Engineer: The target is a chemotaxis phosphatase CheX-like domain-containing protein from Eubacteriales.

Target sequence: MKPAIDVNYINPFLMSTMSIFESMVQTKLGVGKPAAGELKFENSMFIIQVGITGQMKGQVLLVIPQENAKKIASSMMCGMQVEELDEISRSALGELGNMIMGNTATLFSNQGIIIDITPPLSMSGNKLILQADIQSIRVPMLLEGEEFFSIYICVSKN

Starting minibinder: MKSRLVIEVNPDDDDIPVPEDEDANYLKVTFPPDDPLIISFEGEVEEFRGVSRVRIYRYDEDDR

Backbone model:
């Protein structure tokens, strides 16, 4: 039996992701269908992790195919070519995660739900398998109808 | 908010116990030992090779 997805608990994350990508990356994202998700990947990924504490606890993961992460970093750096993710690129991508989660905290606060976020952590690797304490909800984020990356929401009430 | 990051390496073992009585964000990462895992946090970069598992813990530091 699969747990029910409460859209009120995921929408602030999605709205923030769409808003920040439009303003900071000049990219209009669509939203794919949320589902229970496994954190098992076949390709090289760049993952941005942000922790959540307060009235909700857990973490959020932006799981981005490495080549797409390069495109995002390039857009944030005024179109400069990004051949490999370096310290500057990783910092820009981490800040993107921080901005998304900061906006999310604001949206939850408007609903009377107070959370804090941690500084971003990034990781990159091939064929990663991740396991968290809290079961994740996977939401594909779409560019022109095709999955560009996924956001994994691994949070619960505190 | 102050955060502490701890990364524990445990190749080929199942799990490293989560520290008790801490409000920690926990993440276990498994990857092929022939491939690197690169972790970056607050400008510091760590590269893990020749191992297949790490556990990442985040804590809110509480000054008392």
């Amino acid at each position: 039996m699969k747990p029910a997805i409460d859209v009120n608990y995921i929408n602030p994350f999605l709205m923030s992701t769409m808003s920040i990508f439009e303003s900071m990356v000049q990219t209009k994202l669509g939203v794919g269908k949320p589902a229970a998700g496994e954190l098992k990947f076949e390709n090289s990924m760049f993952i941005i992790q942000v922790g959540i504490t307060g009235q909700m606890k857990g973490q959020v993961l932006l799981v981005i195919p490495q080549e797409n992460a390069k495109k995002i970093a390039s857009s944030m750096m005024c179109g400069m070519q990004v051949e490999e993710l370096d310290e500057i690129s990783r910092s820009a991508l981490g800040e993107l995660g921080n901005m998304i989660m900061g906006n999310t905290a604001t949206l939850f606060s408007n609903q009377g739900i107070i959370i804090d976020i941690t500084p971003p952590l990034s990781m990159s690797g091939n064929k990663l398998i991740l396991q968290a304490d809290i079961q994740s909800i996977r939401v594909p984020m779409l560019l022109e109808g095709e999955e560009f990356f996924s956001i994994y929401i691994c949070v619960s009430k505190n | 908010m102050k955060s502490r990051l701890v990364i524990e390496v445990n190749p080929d073992d199942d799990d490293i116990p989560v520290p008790e009585d801490e409000d920690a964000n926990y993440l276990k990462v498994t990857f092929p030992p022939d491939d690197p895992l690169i972790i970056s946090f607050e400008g510091e970069v760590e590269e893990f090779r020749g191992v297949s598992r790490v556990r990442i813990y985040r804590y809110d530091e509480d000054d008392r």

Analyst: All structures and outcomes here are computed by structure prediction, and real binding may differ.

Engineer: What happens with alanine in place of the binder's Tyr26 and Val29, tyrosine in place of Leu27 and valine in place of Leu37?

Analyst: Predicted binding is about the same, so the starting design stays. Tyr27 adds hydrogen bonds to target Gln49 and Gln59, but the alanines lose close contact with target Asp133 and Leu130. Gains and losses may cancel.

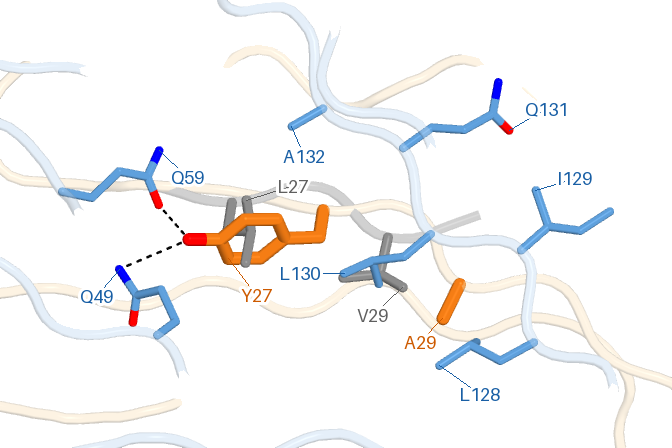
Tyr27 and Ala29 near target Gln49, Gln59 and Leu130, with old side chains gray, new ones orange and target residues blue. Dashes in these pictures mark polar contacts in a single prediction; the text counts only contacts that most of the models share.

Engineer: And valine in place of the binder's Ala24 and Tyr26, glutamate in place of Thr30 and leucine in place of Asp60?

Analyst: Predicted binding is stronger, and this becomes the working design. Val26 gains backbone pairing with target Asp133, while Glu30 keeps the pairing with target Ile129. Val24 and Leu60 only graze the target. Valine favors strands and may help extend the pairing, though no replacement is isolated.

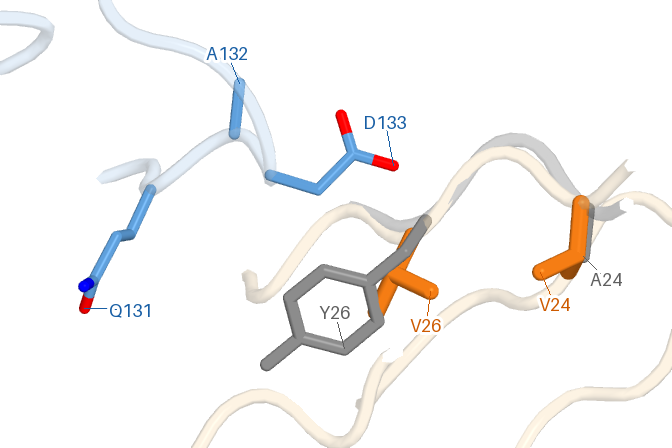
Val24 and Val26 beside target Gln131, Ala132 and Asp133.

Engineer: How about phenylalanine in place of the binder's Met1, isoleucine in place of Val29, alanine in place of Glu30 and tyrosine in place of Phe31?

Analyst: The set is computed to be highly unfavorable, with no reliable complex. Met1 lies against target Thr53, Asp116 and Ile117 in the working design, and Val29 against target Leu130. Bulkier side chains may fit poorly there.

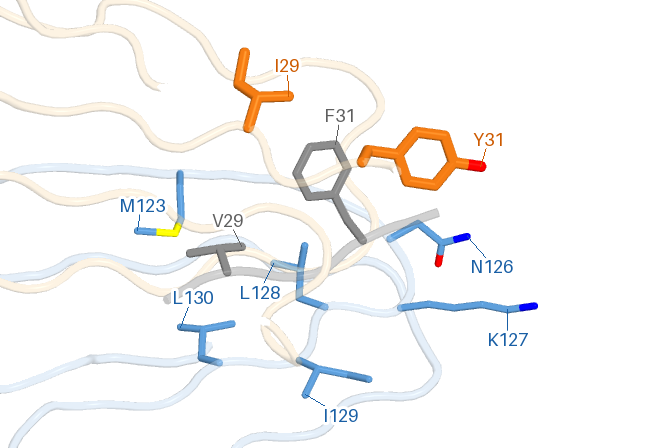
Ile29 and Tyr31 overlaid on the earlier pose, near target Leu128 and Leu130.

Engineer: What of isoleucine in place of the binder's Phe31, phenylalanine in place of Leu37 and alanine in place of Val45?

Analyst: Predicted binding hardly moves, and the working design stays. Ile31 and Phe37 turn glancing contacts into nonpolar packing on target Leu128, and Ala45 forms a backbone hydrogen bond to target Glu87. Binder Ile39 loses target Leu121, perhaps offsetting this.

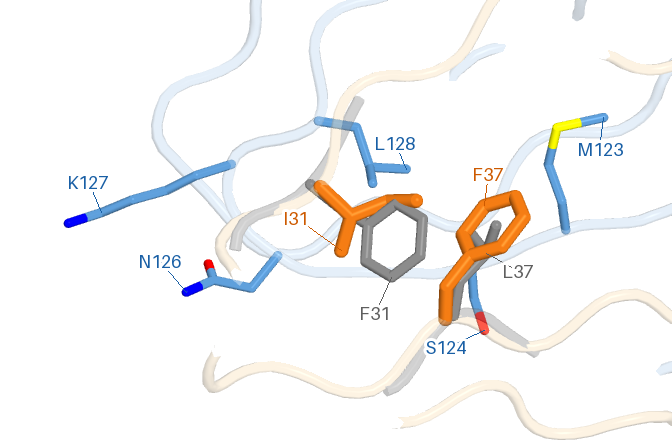
Ile31 and Phe37 by target Met123 and Leu128.

Engineer: Suppose the binder has asparagine in place of Ser3, phenylalanine in place of Leu27 and tyrosine in place of Arg58?

Analyst: Predicted binding is weaker, so these are dropped. Phe27 loses leucine's contacts with target Leu61 and Leu130, and Tyr58 loses arginine's hydrogen bond to target Gln49. Asn3 settles against target Pro119, apparently without compensating.

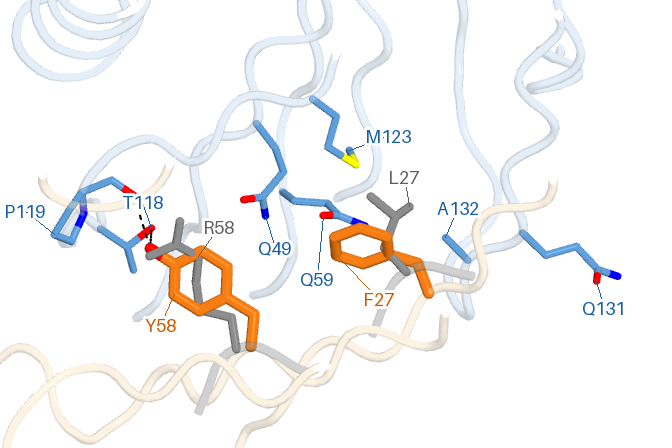
Phe27 and Tyr58 near target Gln49, Thr118 and Met123.

Engineer: And arginine in place of the binder's Leu5, aspartate in place of Leu37 and leucine in place of Glu42?

Analyst: Predicted binding is far weaker, and the binder's placement becomes uncertain. Charges arrive where leucines face nonpolar target residues, Leu121 for position 5 and Met123 and Leu128 for position 37. Shedding their water there would probably be costly.

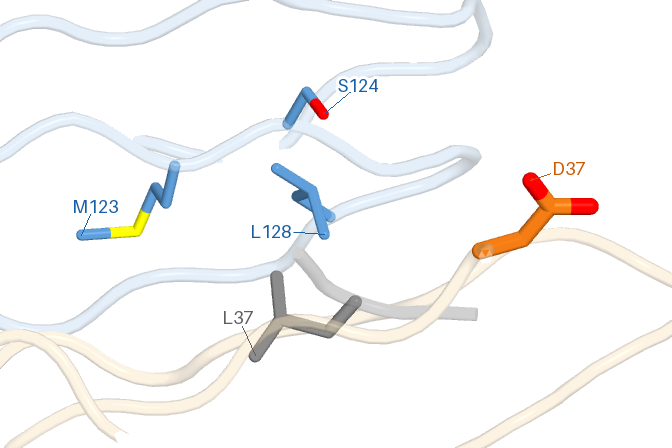
Asp37 superimposed on the earlier pose, near target Met123 and Leu128.

Engineer: What about threonine in place of the binder's Glu30, and glutamate in place of both Asp35 and Phe41?

Analyst: The computed effect is neutral, and nothing carries forward. Thr30 still pairs with target Ile129 through its backbone, Glu35 keeps the hydrogen bond to target Asn126, and Glu41 still lies against target Leu121. The phenylalanine ring seems dispensable.

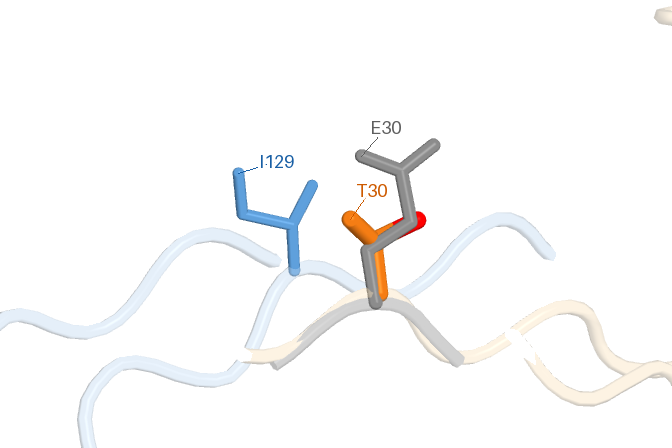
Thr30 alongside target Ile129.

Engineer: How does the binder fare with isoleucine in place of Val24, aspartate in place of Asn25 and methionine in place of Ile39?

Analyst: Much worse in predicted binding. Asn25 hydrogen-bonds to target Gln49 and the backbone of target Gly58, whereas Asp25, lacking a side-chain donor, has no lasting contact, and neither does Ile24. Met39 meets target Gln49 and Gln59 instead of Leu121, suggesting that the binder shifts.

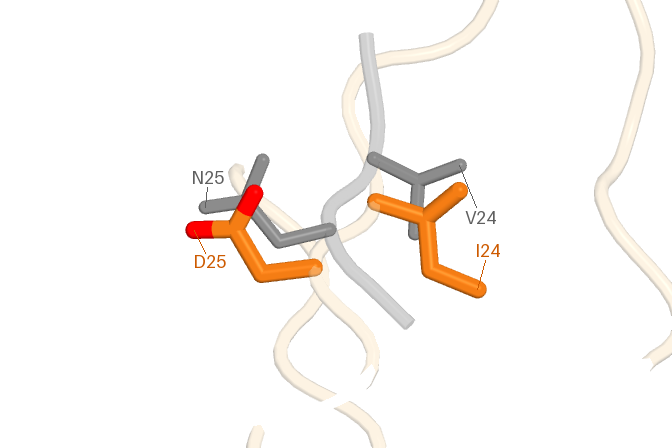
Ile24 and Asp25 with the old binder overlaid on the new pose, and no target residue close enough to draw.

Engineer: And alanine in place of the binder's Val29, serine in place of Glu42 and histidine in place of Arg58?

Analyst: Predicted binding holds level, so the working design stays. His58 retains the hydrogen bond to target Gln49 but not those to Thr118 and Pro119. Ala29 loosens from target Leu130 and Ser42 loses touch. New packing elsewhere, including binder Ile56 on target Met123, may compensate.

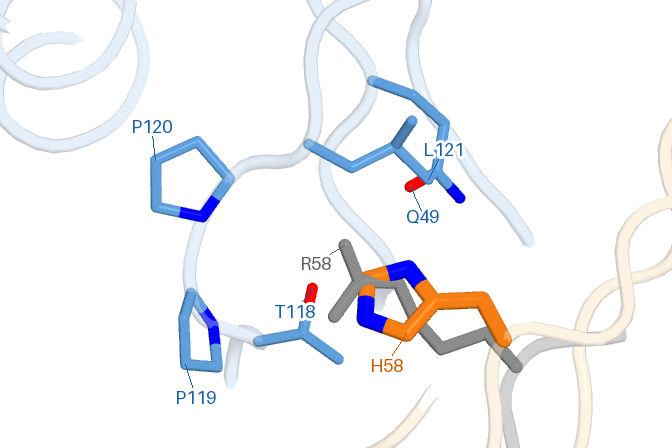
His58 near target Gln49, Thr118 and Pro119.

Engineer: What does tryptophan in place of the binder's Val29 do, with glutamine in place of Ile38 and leucine in place of Ser40?

Analyst: Together they are computed to be very unfavorable, leaving no credible docking. Tryptophan may crowd the spot where valine meets target Leu130. Positions 38 and 40 pair by backbone with target Ser124 and Ser122, and replacements could disturb that strand.

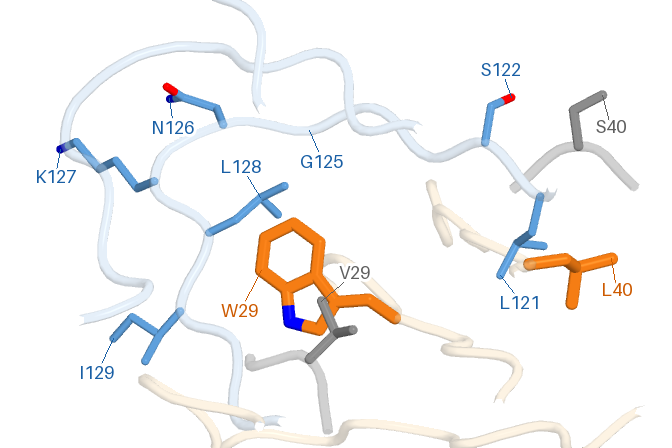
Trp29 and Leu40 placed on the earlier pose, near target Ser122 and Ile129.

Engineer: What about alanine in place of the binder's Met1, arginine in place of Lys28 and methionine in place of Ser40?

Analyst: Predicted binding falls sharply, without a dependable complex. Alanine is probably too short to reproduce Met1's packing on target Thr53, Asp116 and Ile117. Positions 28 and 40 bind through their backbones, so contacts say little about their part.

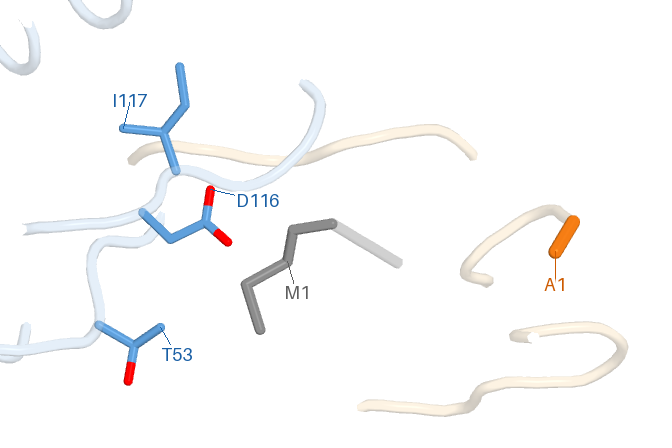
Ala1 overlaid on the earlier pose, by target Thr53, Asp116 and Ile117.

Engineer: And leucine in place of the binder's Ile16, threonine in place of Val26 and tyrosine in place of Phe41?

Analyst: No real change is predicted, and the candidate is set aside. Threonine, branched like valine, preserves the pairing with target Asp133. Leu16 adds target Ala132 and Tyr41 adds target Pro119, while binder Asp23 loses its hydrogen bond to target Thr53.

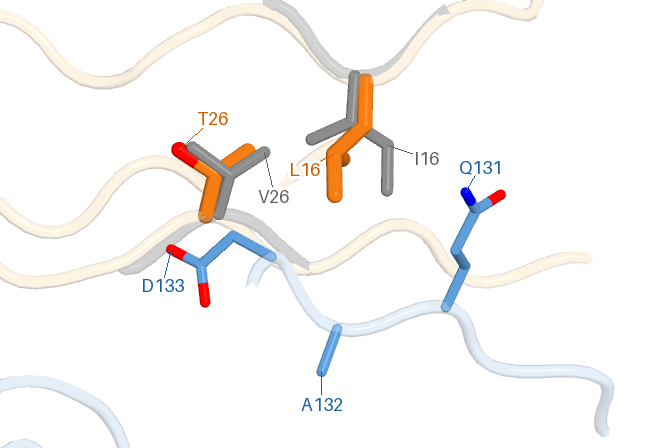
Leu16 and Thr26 beside target Gln131, Ala132 and Asp133.

Engineer: Suppose the binder takes phenylalanine in place of Leu27, asparagine in place of Asp35, and glutamine in place of Leu37 and Arg58?

Analyst: Predicted binding is much weaker. Phe27 again loses target Leu61 and Leu130, and neighboring Val26 loses its pairing with target Asp133, so the strand may be displaced. Asn35 drops the hydrogen bond to target Asn126. Gln37 reaches target Leu128, and Gln58 still bonds to target Gln49 and Thr118.

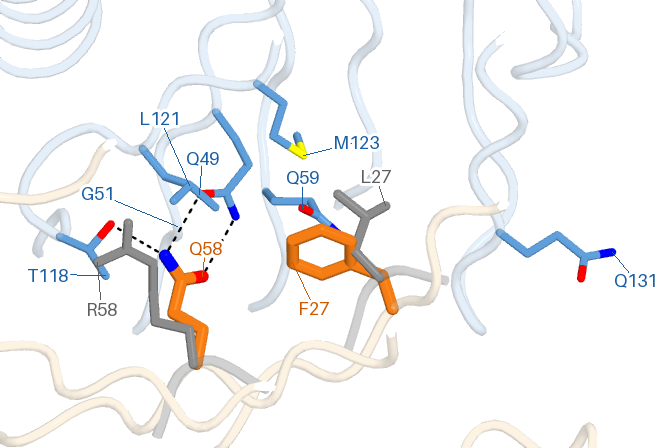
Phe27 and Gln58 near target Gln49, Gln59 and Thr118.

Engineer: How about glutamine in place of the binder's Leu37, and leucine in place of Ile39 and Arg58?

Analyst: This is computed to be strongly unfavorable, with no settled binding position. Leucine's side chain cannot make Arg58's hydrogen bonds to target Gln49, Thr118 and Pro119. Gln37 also brings polarity toward target Met123 and Leu128, and either change could contribute.

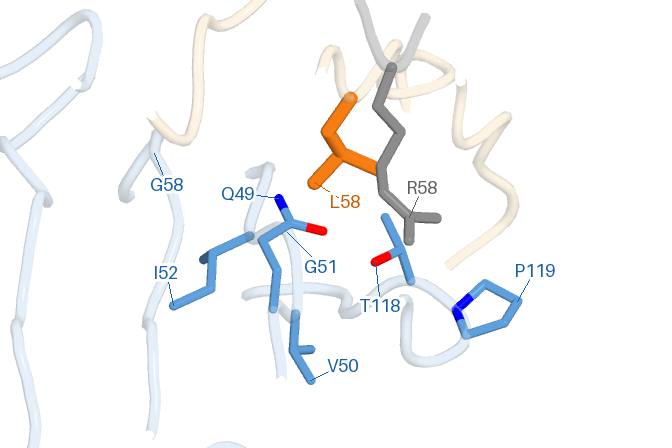
Leu58 superimposed on the earlier pose, near target Gln49, Thr118 and Pro119.

Engineer: And asparagine in place of the binder's Glu30, glutamate in place of Phe31, alanine in place of Ile38 and phenylalanine in place of Leu60?

Analyst: Predicted binding weakens greatly, and no trustworthy complex emerges. Positions 30 and 38 pair with target Ile129 and Ser124, and asparagine and alanine are poor strand formers. Glu31 also puts charge near target Leu128. The cause remains uncertain.

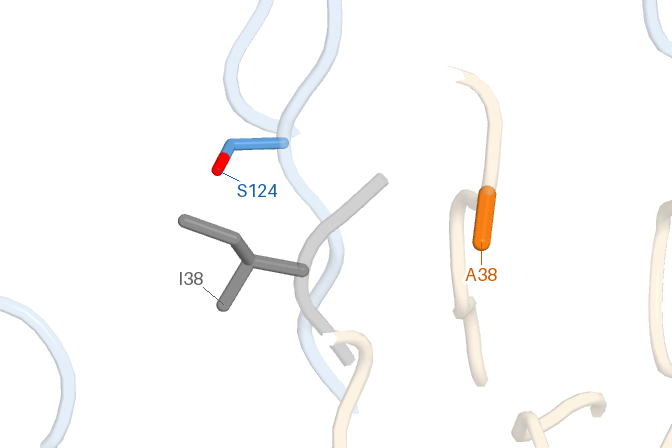
Ala38 placed on the earlier pose, beside target Ser124.

Engineer: What of valine in place of the binder's Lys28, glutamine in place of Glu42 and histidine in place of Leu60?

Analyst: Predicted binding is essentially unchanged, and the working design stays. Val28 keeps the backbone pairing with target Gln131. Gln42 moves closer to target Pro119, and His60 to target Gly51, Thr53 and Thr118, but binder Asn25 loses its bond to target Gln49.

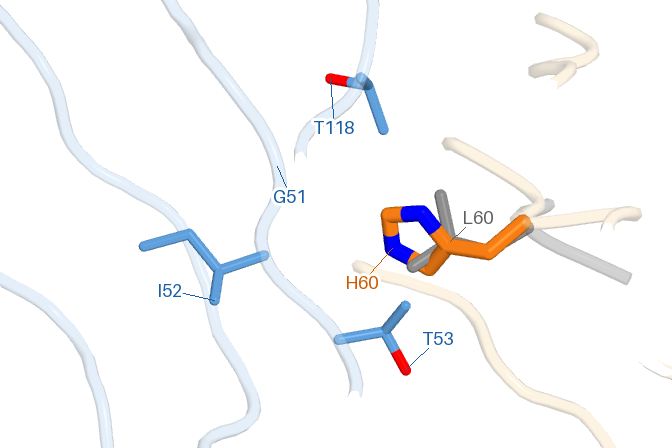
His60 against target Gly51, Thr53 and Thr118.

Engineer: What happens with alanine in place of the binder's Val26, methionine in place of Leu37, lysine in place of Ile56 and proline in place of Arg58?

Analyst: The computed effect is severely unfavorable, with no convincing pose. Proline removes arginine's hydrogen bonds and probably distorts its strand, while Lys56 brings charge near target Leu121 and Met123. Ala26 appeared earlier in a neutral candidate, so it is a weaker suspect.

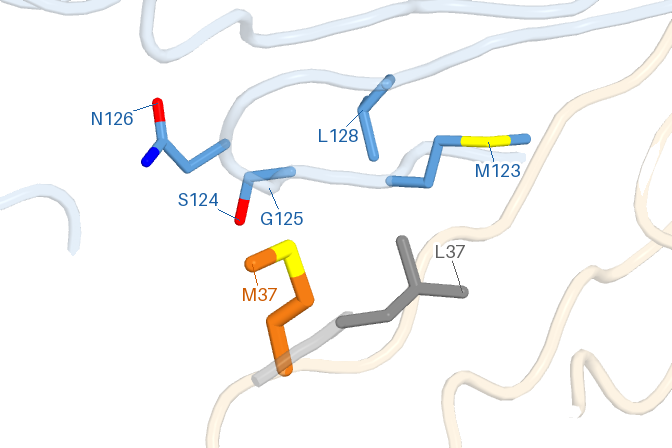
Met37 overlaid on the earlier pose, near target Met123 and Leu128.

Engineer: And glutamine in place of the binder's Leu37, asparagine in place of Ile38 and alanine in place of Val45?

Analyst: Predicted binding is far weaker, and the complex is unreliable. Ala45 was tolerated before, which points toward the other two. Polar replacements may unsettle the strand that pairs with target Ser124.

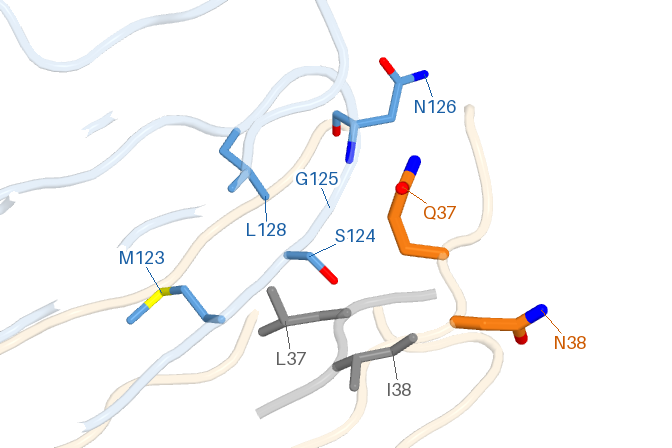
Gln37 and Asn38 superimposed on the earlier pose, near target Ser124 and Leu128.

Engineer: How about leucine in place of the binder's Ile16, methionine in place of Lys28 and glycine in place of Phe41?

Analyst: Stronger binding is predicted, and this becomes the working design. Leu16 trades target Asp133 for Ala132, and Met28 keeps pairing with target Gln131. Gly41 only brushes target Leu121, but binder Ile39 gains target Met123 and binder Ser40 adds a hydrogen bond to target Ser122. Removing the ring may let that strand settle, though the credit cannot be divided.

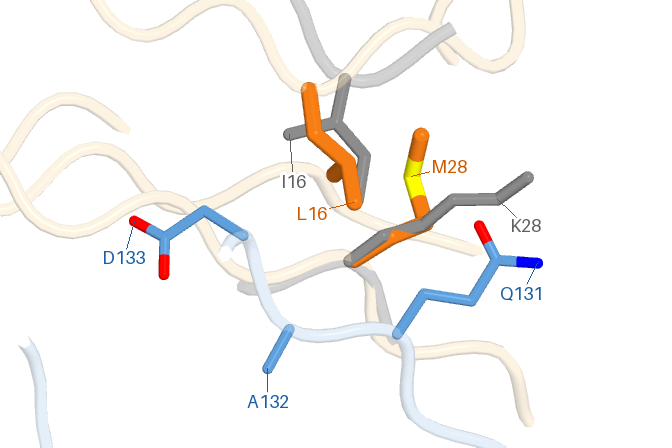
Leu16 and Met28 beside target Gln131, Ala132 and Asp133.

Engineer: Which design comes out best overall?

Analyst: That one, which is predicted to bind more strongly than the start and carries Leu16, Val24, Val26, Met28, Glu30, Gly41 and Leu60.

Final sequence: MKSRLVIEVNPDDDDLPVPEDEDVNVLMVEFPPDDPLIISGEGEVEEFRGVSRVRIYRYLEDDR

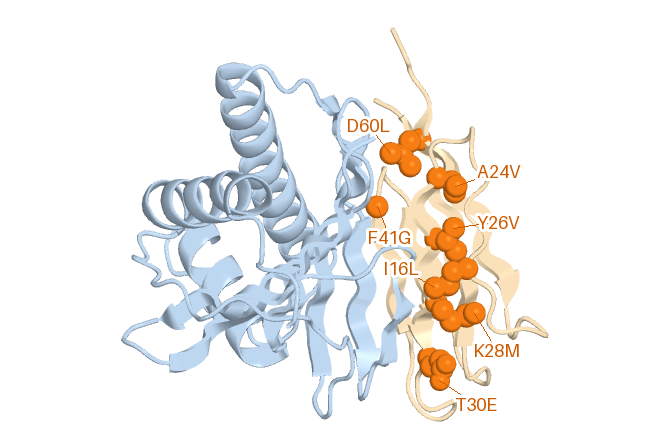
The final complex, with the target pale blue, the binder pale orange and side chains changed from the start as orange spheres.

Engineer: So what does this target want from a binder?

Analyst: The predictions favor backbone pairing along two stretches: binder positions 26, 28 and 30 with target Asp133, Gln131 and Ile129, and binder 38 and 40 with target Ser124 and Ser122. The first stretch accepts varied side chains, with valine or threonine suiting position 26. In the second, Ile38 and Ser40 are best kept.

Nonpolar binder side chains, Leu5, Leu27, Val29 and Ile39, cover target Leu121, Met123, Leu61 and Leu130, and Met1 rests by target Thr53 and Ile117. Binder Asn25 and Arg58 supply hydrogen bonds around target Gln49, with histidine tolerated at 58, and binder Asp35 bonds to target Asn126. Position 41 needs no large side chain.

The predictions argue against charged or polar residues at binder positions 5 and 37, phenylalanine at 27, more bulk at 29, aspartate at 25, and leucine or proline at 58. These replacements all came in groups, so each warning is an inference.